# A minibinder against FMN reductase

The target is FMN reductase (NADPH) from Pseudomonadota.

Target sequence: MQVVSLSGSPSPRSRSAWLLEWAHKHLAPRAKTARQLNLRGLPAFSLLTADFRDPDLCSAIDAVLDADVVLVGTPVYKAAYSGLLKTFLDLLPQDALAGKVVLPLATGGSPVHLLAIDYALKPVLGALGARHLLDGVFVADSQMPPHDTLGYLPDDAVLARLERALAPLAAQWPALPHSTPSRLPITESA

Starting design: LSHLSAAERRALLIARLEHAQRKIEENGLDPKDARGVLKYLKAFLRSIGFSKAVGEGEFDARFGEYLALFPDDDDDDDDDDDDFFAAFFR

Co-folded model of the target and the binder:
């Protein structure tokens, strides 16, 4: 399994980035390659101008194209997803998500936006060819209070929902033997 | 949607409502927030013409059934559902 995680958070500390990192680390022992992409760390001018000569942008696009599994994390902004995520998704070629399993994760301040994954984000992912869109997980900010050492402390119900959302992937790809530790090529840590 | 029978369009509405109910319950939402989610869905589906495709009476009746699963105070019953979607995106 080749896995890529796309963080659409513009903030270095965010609930959606925390959930995405948790899910990524849960899958990493099963991955032949695993890469976390913090989209806020990509060159802003290259993102906004579609500069495909930029090697960081090309590398990020290639990571998506080569992946079997794509995790997408975003805050809910304006009842949808972040503009940073949309800017990157706009640069992907037609059918970039075809044949991949895609898991969306979102956080937001208002539980009223629970269905933003379904009615704002998934249509964009579907336009990119995603046919195996997992149901996804929305978490309200109140279910993830800040924590001095852990960053955030999600309710047990939140972690249980994340584990259930990942279970089909964990079942399809068992943990790899311990013979070689995986090292993640990360442009920015999460 | 025009290639679907009236019964098939109703089944699609129910499937979307059942999915919304499942997501509400999975998230442990209180009745006020649960009704807010359903009102978001109602406004969205109306904005894309789904209510006309199903029939406005059937559409409202099905949402009424699901809203009744999450009873709350009268504040939410007095809201203009058509305006909720517009305010939601402000």
């Amino acid at each position: 399994m080749q896995v890529v995680s796309l963080s659409g958070s513009p903030s270095p500390r965010s609930r959606s980035a925390w959930l995405l990192e948790w899910a990524h680390k849960h899958l990493a022992p099963r991955a032949k390659t695993a890469r976390q992409l913090n989209l806020r760390g990509l060159p802003a001018f290259s993102l906004l101008t579609a500069d495909f000569r930029d090697p960081d942008l090309c590398s990020a696009i290639d990571a998506v194209l080569d992946a079997d599994v794509v995790l997408v994390g975003t805050p809910v902004y304006k009842a949808a997803y972040s503009g940073l995520l949309k800017t990157f998704l706009d640069l992907l070629p037609q059918d970039a998500l075809a044949g991949k399993v895609v898991l969306p994760l979102a956080t937001g301040g208002s539980p009223v936006h629970l269905l933003a994954i379904d009615y704002a984000l998934k249509p964009v992912l579907g336009a990119l060819g995603a046919r195996h869109l997992l149901d996804g997980v929305f978490v309200a900010d109140s279910q993830m209070p800040p924590h001095d050492t852990l960053g955030y402390l999600p309710d047990d119900a939140v972690l249980a929902r994340l584990e259930r959302a990942l279970a089909p992937l964990a079942a399809q790809w068992p943990a790899l033997p311990h013979s070689t530790p995986s090292r993640l090529p990360i442009t920015e840590s999460a | 949607l025009s290639h679907l029978s009236a019964a098939e369009r109703r089944a699609l509405l129910i499937a979307r409502l059942e999915h919304a109910q499942r997501k509400i319950e999975e998230n442990g939402l209180d009745p006020k927030d649960a009704r807010g989610v359903l009102k978001y869905l109602k406004a969205f589906l109306r904005s894309i013409g789904f209510s006309k495709a199903v029939g406005e009476g059937e559409f409202d009746a099905r949402f009424g059934e699901y809203l009744a699963l999450f009873p709350d105070d009268d504040d939410d019953d007095d809201d203009d559902d058509d305006d909720f979607f517009a305010a939601f995106f402000r």

All structures here are computed models, and every verdict on binding is a prediction drawn from them, not a measurement.

## The two helices facing the target

Trial 1 makes the change H19T in the binder's first helix, and the variant's predicted binding underperforms the starting design. His19 hydrogen-bonds to the target's Asp135, whereas threonine makes no lasting contact, perhaps because it is too short. The binder's Lys23 also shifts, leaving target Leu115 and the Gly136 backbone. It gains a salt bridge with target Asp118 and a hydrogen bond to the Asp135 backbone, but approaches the like-charged Lys122.

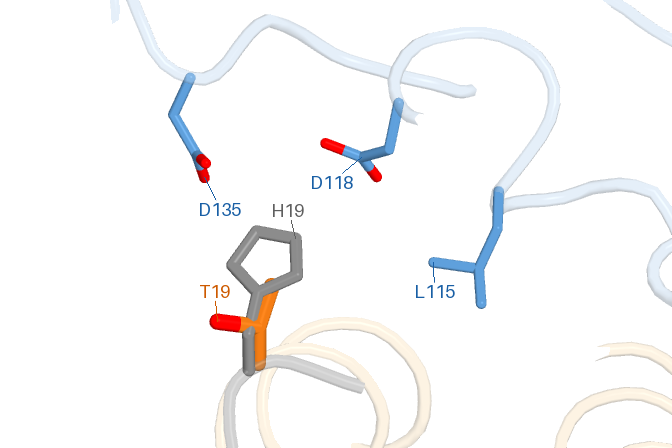
H19T beside target Leu115, Asp118 and Asp135, with the old side chain gray, the new one orange and target residues blue. Each close-up shows one of several predicted models, with close polar atoms joined by dashes; the text counts only contacts that most of the models share.

In trial 2, L41M in the second helix makes predicted binding no different. Leucine rests against the target's Tyr119, and the more flexible methionine also reaches Leu115, while the binder's Arg22 loses its salt bridge to target Asp135. Either greasy side chain seems to suit this hydrophobic surface. The starting design remains in place.

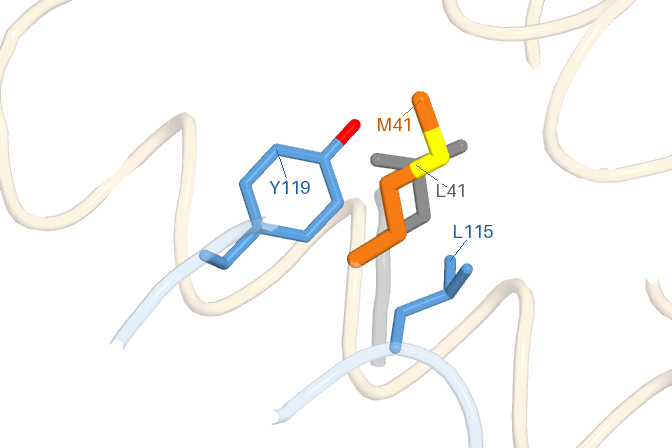
L41M with target Leu115 and Tyr119.

Trial 3 combines N27G and V37R, and likely loses on binding by a wide margin. The variant has no reliably modeled pose, so only the old contacts offer clues. Binder Asn27 touches target Leu114 and hydrogen-bonds to Arg161, while binder Val37 nestles among target Val112, Leu114 and Leu115. Glycine removes a side chain and can loosen a helix, and arginine brings bulk and charge to a nonpolar patch. Either could be responsible.

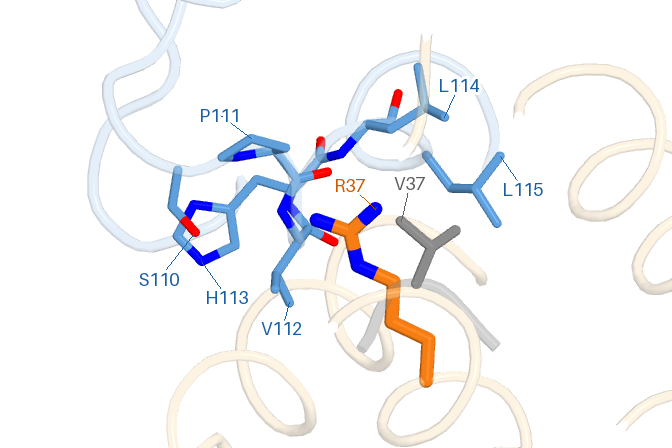
V37R, with the variant laid onto the earlier design's pose, near target Pro111, Val112, Leu114 and Leu115.

Trial 4 sets N27Y against the starting design, and its computed binding is superior. Tyrosine keeps the contact with target Leu114 and trades asparagine's hydrogen bond to Arg161 for one to the backbone of Phe138, lying against both residues. A ring with a polar tip plausibly suits a site offering both nonpolar surface and an available backbone group.

Elsewhere, the binder's Tyr40 gains contacts with target Ala79 and Ala116, including a hydrogen bond to the Ala79 backbone. Binder His19 and Arg22 lose their links to target Asp135, and Lys23 its bond to Gly136, so these appear dispensable. N27Y is carried forward as the best design so far.

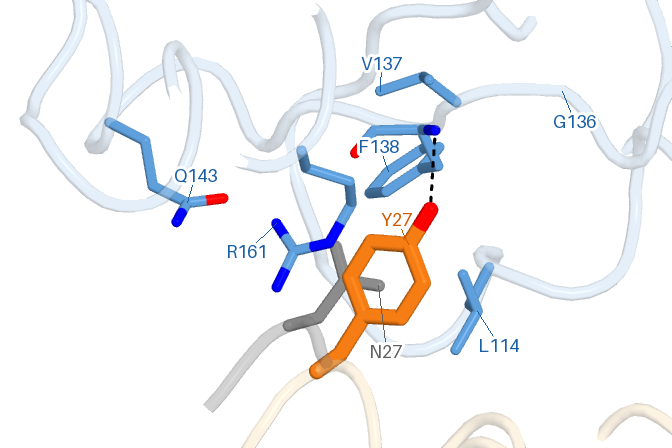
N27Y among target Leu114, Val137, Phe138 and Arg161.

Trial 5 pairs R16H with A20L in the first helix, and the variant should bind far less tightly than the best design so far. Histidine keeps arginine's contact with target Tyr119 and adds a hydrogen bond, while leucine presses on target Leu115, which alanine only grazes. However, binder Lys23 leaves Leu115, and binder Glu26 and Tyr40 lose hydrogen bonds to target Arg161 and Ala79. Added bulk at position 20 may displace its neighbors, though this pair alone cannot show that.

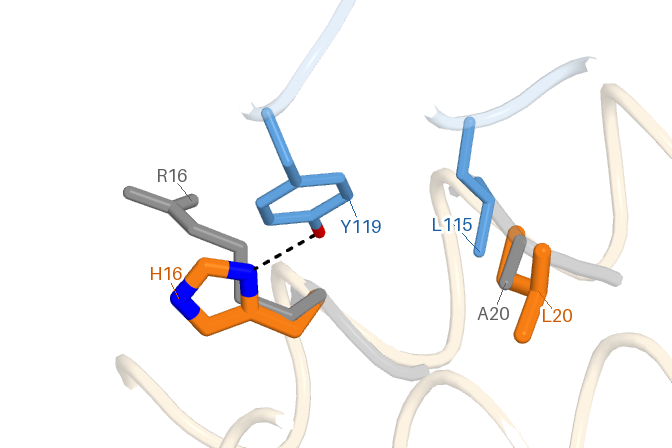
R16H and A20L with target Leu115 and Tyr119.

## The contacts around target Tyr119 and His113

In trial 6, the variant with F44V and F88Y outperforms the best design so far in predicted binding. In the second helix, valine retains phenylalanine's contact with target Tyr119, so a large ring seems unnecessary there. Near the binder's C-terminus, Phe88 only brushes target Lys78, Ala79 and His113, whereas tyrosine settles against His113. That firmer ring contact may help, but the two contributions cannot be separated. Both changes join N27Y in the best design so far.

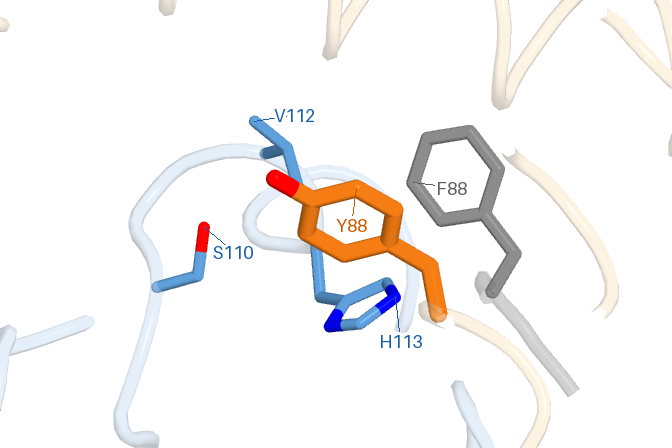
F88Y near target Ser110, Val112 and His113.

In trial 7, K23I makes predicted binding weaker. The binder's Lys23 lays its hydrocarbon stem on target Leu114 and Leu115 and forms a salt bridge with Asp135. Isoleucine keeps the packing but has no charge to offer. A long, positively tipped side chain probably fits better where a greasy patch borders acidic residues. The loss comes even though binder Glu26 no longer sits near the like-charged Asp135.

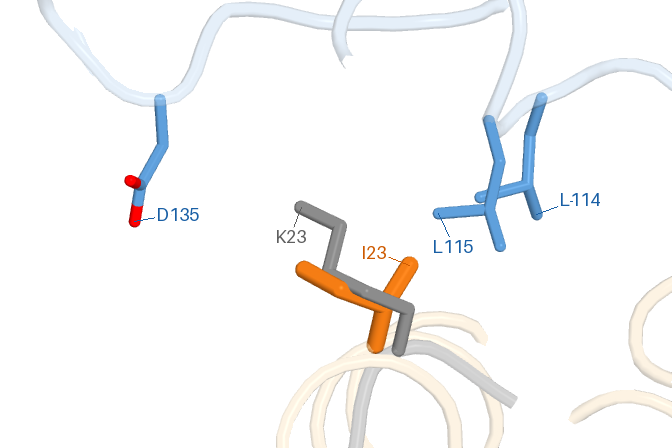
K23I with target Leu114, Leu115 and Asp135.

Trial 8 takes R16H alone, which likely ties with the best design so far on binding. Histidine again touches target Tyr119 and adds a hydrogen bond, without enough benefit to be kept. Exposed hydrogen bonds often gain little because they replace bonds to water. The result points toward A20L as the problem in trial 5, although the background now differs at positions 44 and 88.

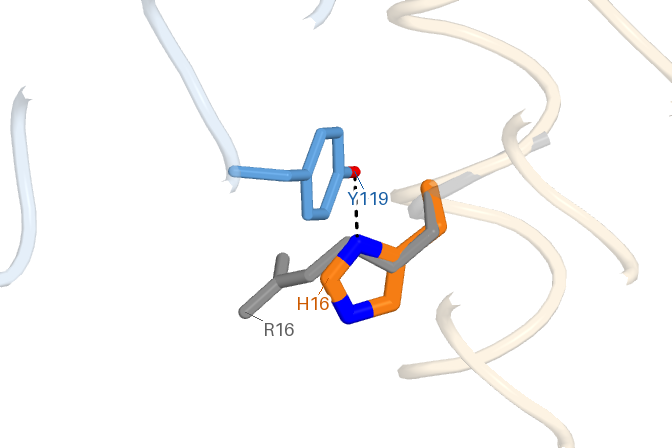
R16H beside target Tyr119.

## The acidic edge and the neighboring leucines

Trial 9 sets H19F with V37A against the best design so far, and its computed binding is inferior. Phenylalanine lies against target Asp118, as histidine does. Alanine keeps valine's contact with target Val112 but falls short of Leu115. The binder also loses the salt bridge from Lys23 to target Asp135 and the contact from Val44 to target Tyr119. These small losses may add up, and neither change can be singled out.

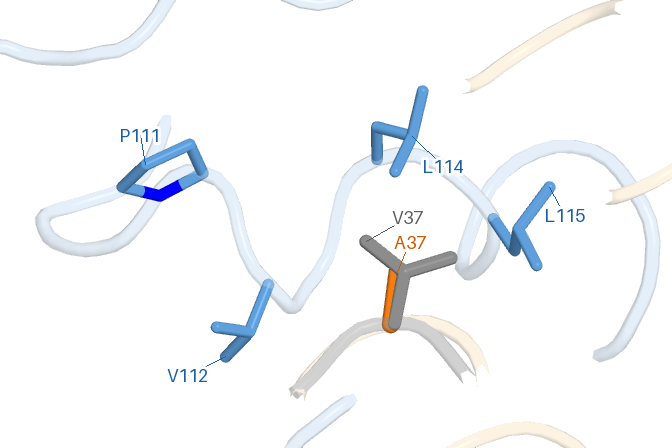
V37A near target Pro111, Val112, Leu114 and Leu115.

Trial 10 combines R16H and H19F, and the variant should bind about as well as the best design so far. His16 hydrogen-bonds to target Tyr119, and Phe19 touches both Asp118 and Tyr119. In this setting, another ring can evidently replace His19, whereas the small threonine fared worse in the starting design. Binder Lys23 loses its salt bridge and Glu26 its unfavorable approach, both to target Asp135, so that bridge is not essential in every context.

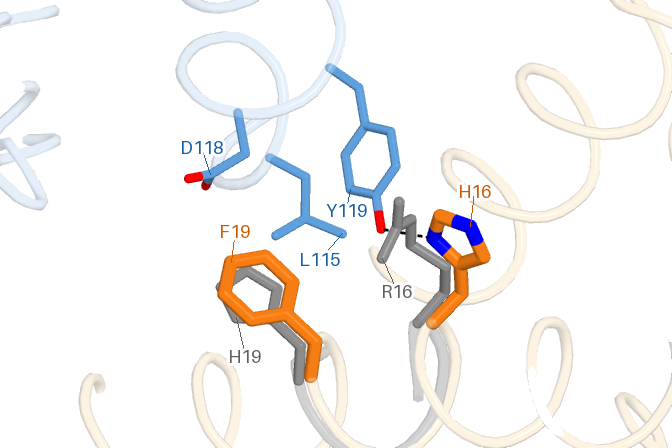
H19F and R16H with target Leu115, Asp118 and Tyr119.

In trial 11, the predicted binding of the variant with E26D and V37A parallels the best design so far. Aspartate keeps the backbone hydrogen bond to target Arg161, adds a salt bridge to it, and avoids glutamate's closeness to Asp135. Ala37 again misses target Leu115, but binder Leu41 now reaches it. Binder Leu29 also meets target Leu114, and Lys23 pairs with target Asp118. These gains may offset the smaller side chain, but neither change is retained.

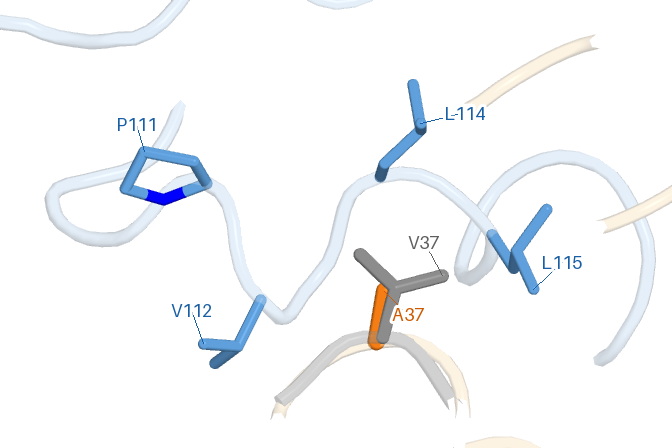
V37A with target Pro111, Val112, Leu114 and Leu115.

## The target's Phe138 strand and Ala79 loop

In trial 12, Y27L and L41V together make predicted binding much weaker. Leu27 touches only target Leu114, giving up tyrosine's packing with Phe138 and Arg161 and its hydrogen bond to the Phe138 backbone. Val41 still meets target Tyr119. Binder His19, Glu26 and Tyr40 also lose contacts with target Asp118, Arg161 and Ala79, respectively. The missing tyrosine is the likelier cause, although L41V may contribute.

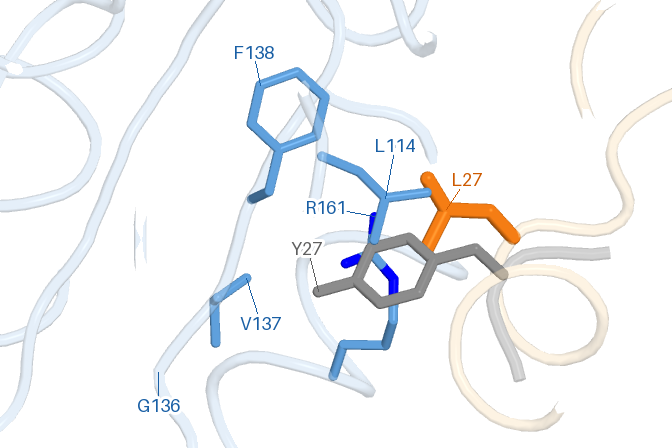
Y27L among target Leu114, Val137, Phe138 and Arg161.

Trial 13 makes the single change Y27W, which likely loses heavily on binding against the best design so far. Tryptophan covers target Leu114, Phe138 and Arg161 and extends to Val137 and Val139. Yet the hydrogen bond to the Phe138 backbone disappears, as does the one from binder Glu26 to target Arg161. Broader contact apparently cannot replace tyrosine's fit and well-placed hydroxyl.

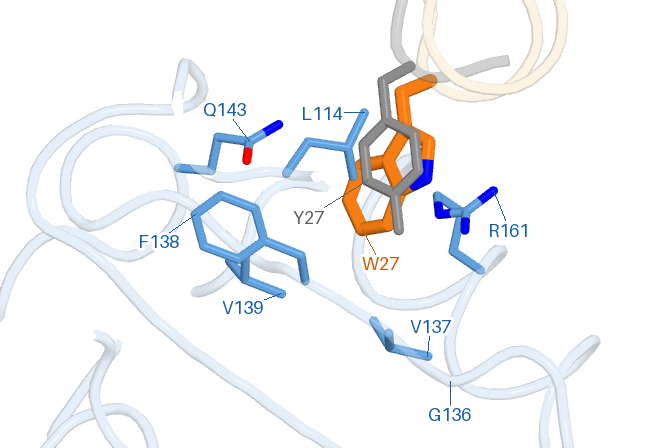
Y27W with target Leu114, Val137, Phe138, Val139 and Arg161.

Trial 14 sets Y40L with L45S against the best design so far, and its modeled binding is inferior. The binder's Tyr40 hydrogen-bonds to the target's Ala79 backbone and packs against Ala79, His113, Leu115 and Ala116, whereas leucine merely skims Val112 and His113. Serine gives up the faint contact between binder Leu45 and target Tyr119, and binder Leu29 leaves target Pro111. Position 40 loses the most contact and probably matters more, though serine could also destabilize the second helix.

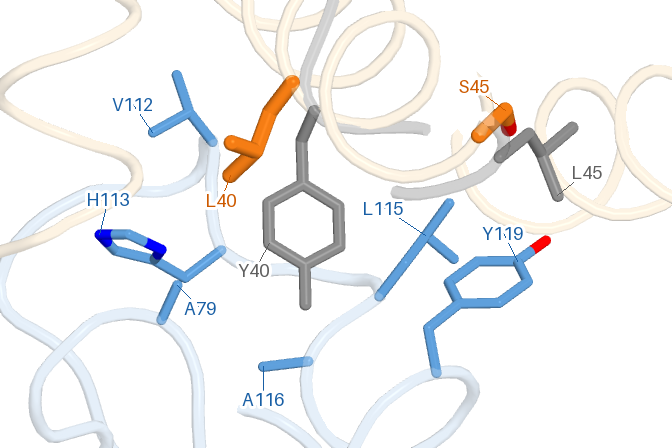
Y40L and L45S near target Ala79, His113, Leu115, Ala116 and Tyr119.

## The rim of the interface

Trial 15 pairs R16I with L41M, and the variant should bind far less tightly than the best design so far. Both new side chains still touch target Tyr119, and methionine adds Leu115. Elsewhere, binder Lys23, Leu29 and Val44 lose their respective contacts with target Leu114, Pro111 and Tyr119. Since L41M was neutral in the starting design, suspicion falls on the branched, nonpolar isoleucine, although its own contacts do not explain so large a drop.

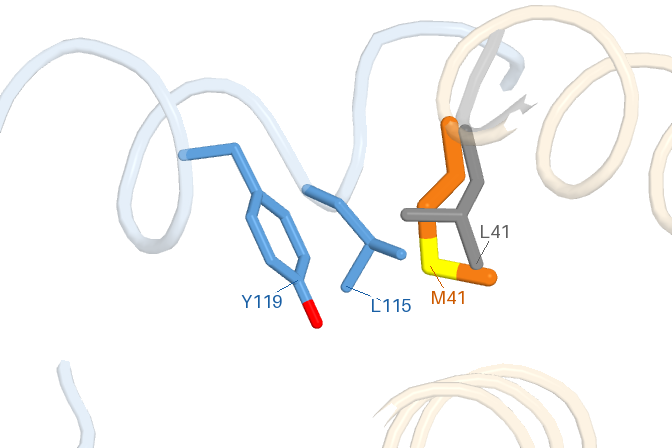
L41M beside target Leu115 and Tyr119.

In trial 16, the I48R variant's predicted binding parallels the best design so far. Isoleucine, late in the second helix, has no persistent target contact. Arginine reaches the backbone of target Tyr119 with a hydrogen bond, and binder Leu41 gains Leu115. Fixing a long, flexible side chain in place may cost about as much as the bond returns, and the change is set aside.

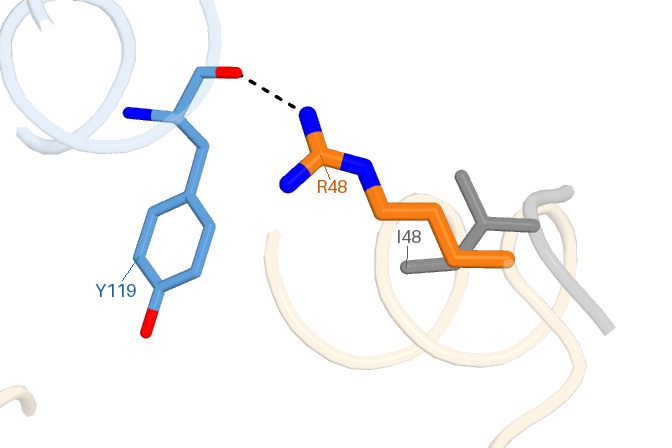
I48R near target Tyr119.

In trial 17, G64D makes predicted binding no different. Neither glycine nor aspartate at this position in the binder's fourth helix makes steady contact with the target, which fits the unchanged result. Gly64 stays.

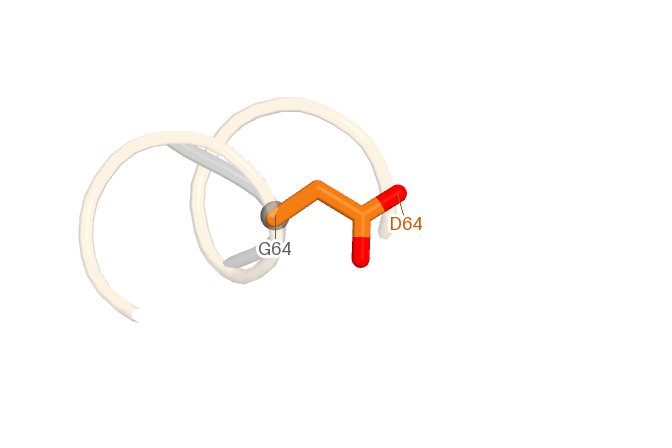
G64D, with no target residue close enough to be drawn.

Trial 18 takes E26D alone, which likely ties with the best design so far on binding. Aspartate again keeps the backbone hydrogen bond to target Arg161, forms a salt bridge with it, and escapes the repulsion from Asp135. The charge pairing looks better, but water may screen it, and aspartate is less suited to a helix than glutamate. Glu26 stays.

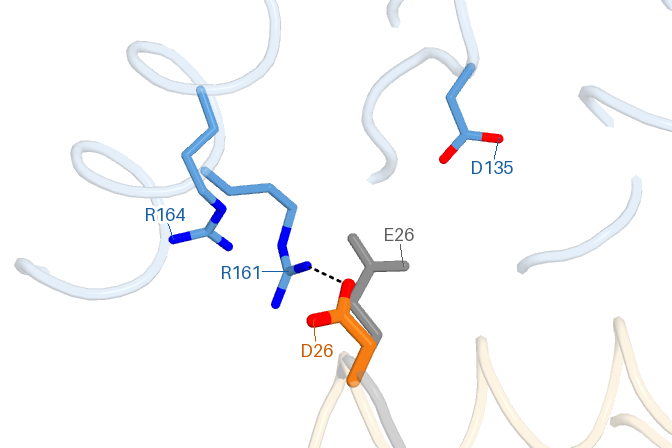
E26D with target Asp135, Arg161 and Arg164.

## What the target wants from a binder

The best design overall comes from trial 6 and carries N27Y, F44V and F88Y. It is predicted to bind far better than the starting design, with a confidently modeled interface.

Final design: LSHLSAAERRALLIARLEHAQRKIEEYGLDPKDARGVLKYLKAVLRSIGFSKAVGEGEFDARFGEYLALFPDDDDDDDDDDDDFFAAYFR

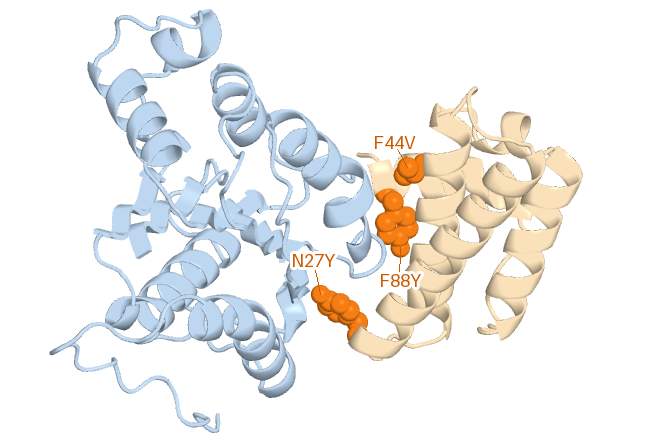
The whole final complex, with the target pale blue, the binder pale orange and the side chains that differ from the start as orange spheres.

The predictions favor tyrosines that combine packing with a hydrogen bond to the target's backbone. The clearest case is binder position 27, against target Leu114, Phe138 and Arg161. Binder Tyr40 appears to play a similar role at target Ala79, though it was replaced only alongside another change.

Between them, the target's Val112, Leu114, Leu115 and Tyr119 appear to want moderately sized nonpolar partners, supplied by binder Val37, Leu41 and Val44. Binder Tyr88, which arrived together with Val44, adds a ring against target His113. Along the first helix, the models favor lysine at 23 near the target's acidic residues, a ring at 19, and arginine or histidine at 16.

The predictions argue against tryptophan at 27, isoleucine at 23 and threonine at 19. Less certainly, because the changes came in pairs, they discourage glycine or leucine at 27, bulk at 20, arginine at 37, leucine at 40 and isoleucine at 16. Extra hydrogen bonds or salt bridges from binder positions 16, 26 and 48 bring no clear predicted gain, so the models favor preserving the central fit over adding contacts at the rim.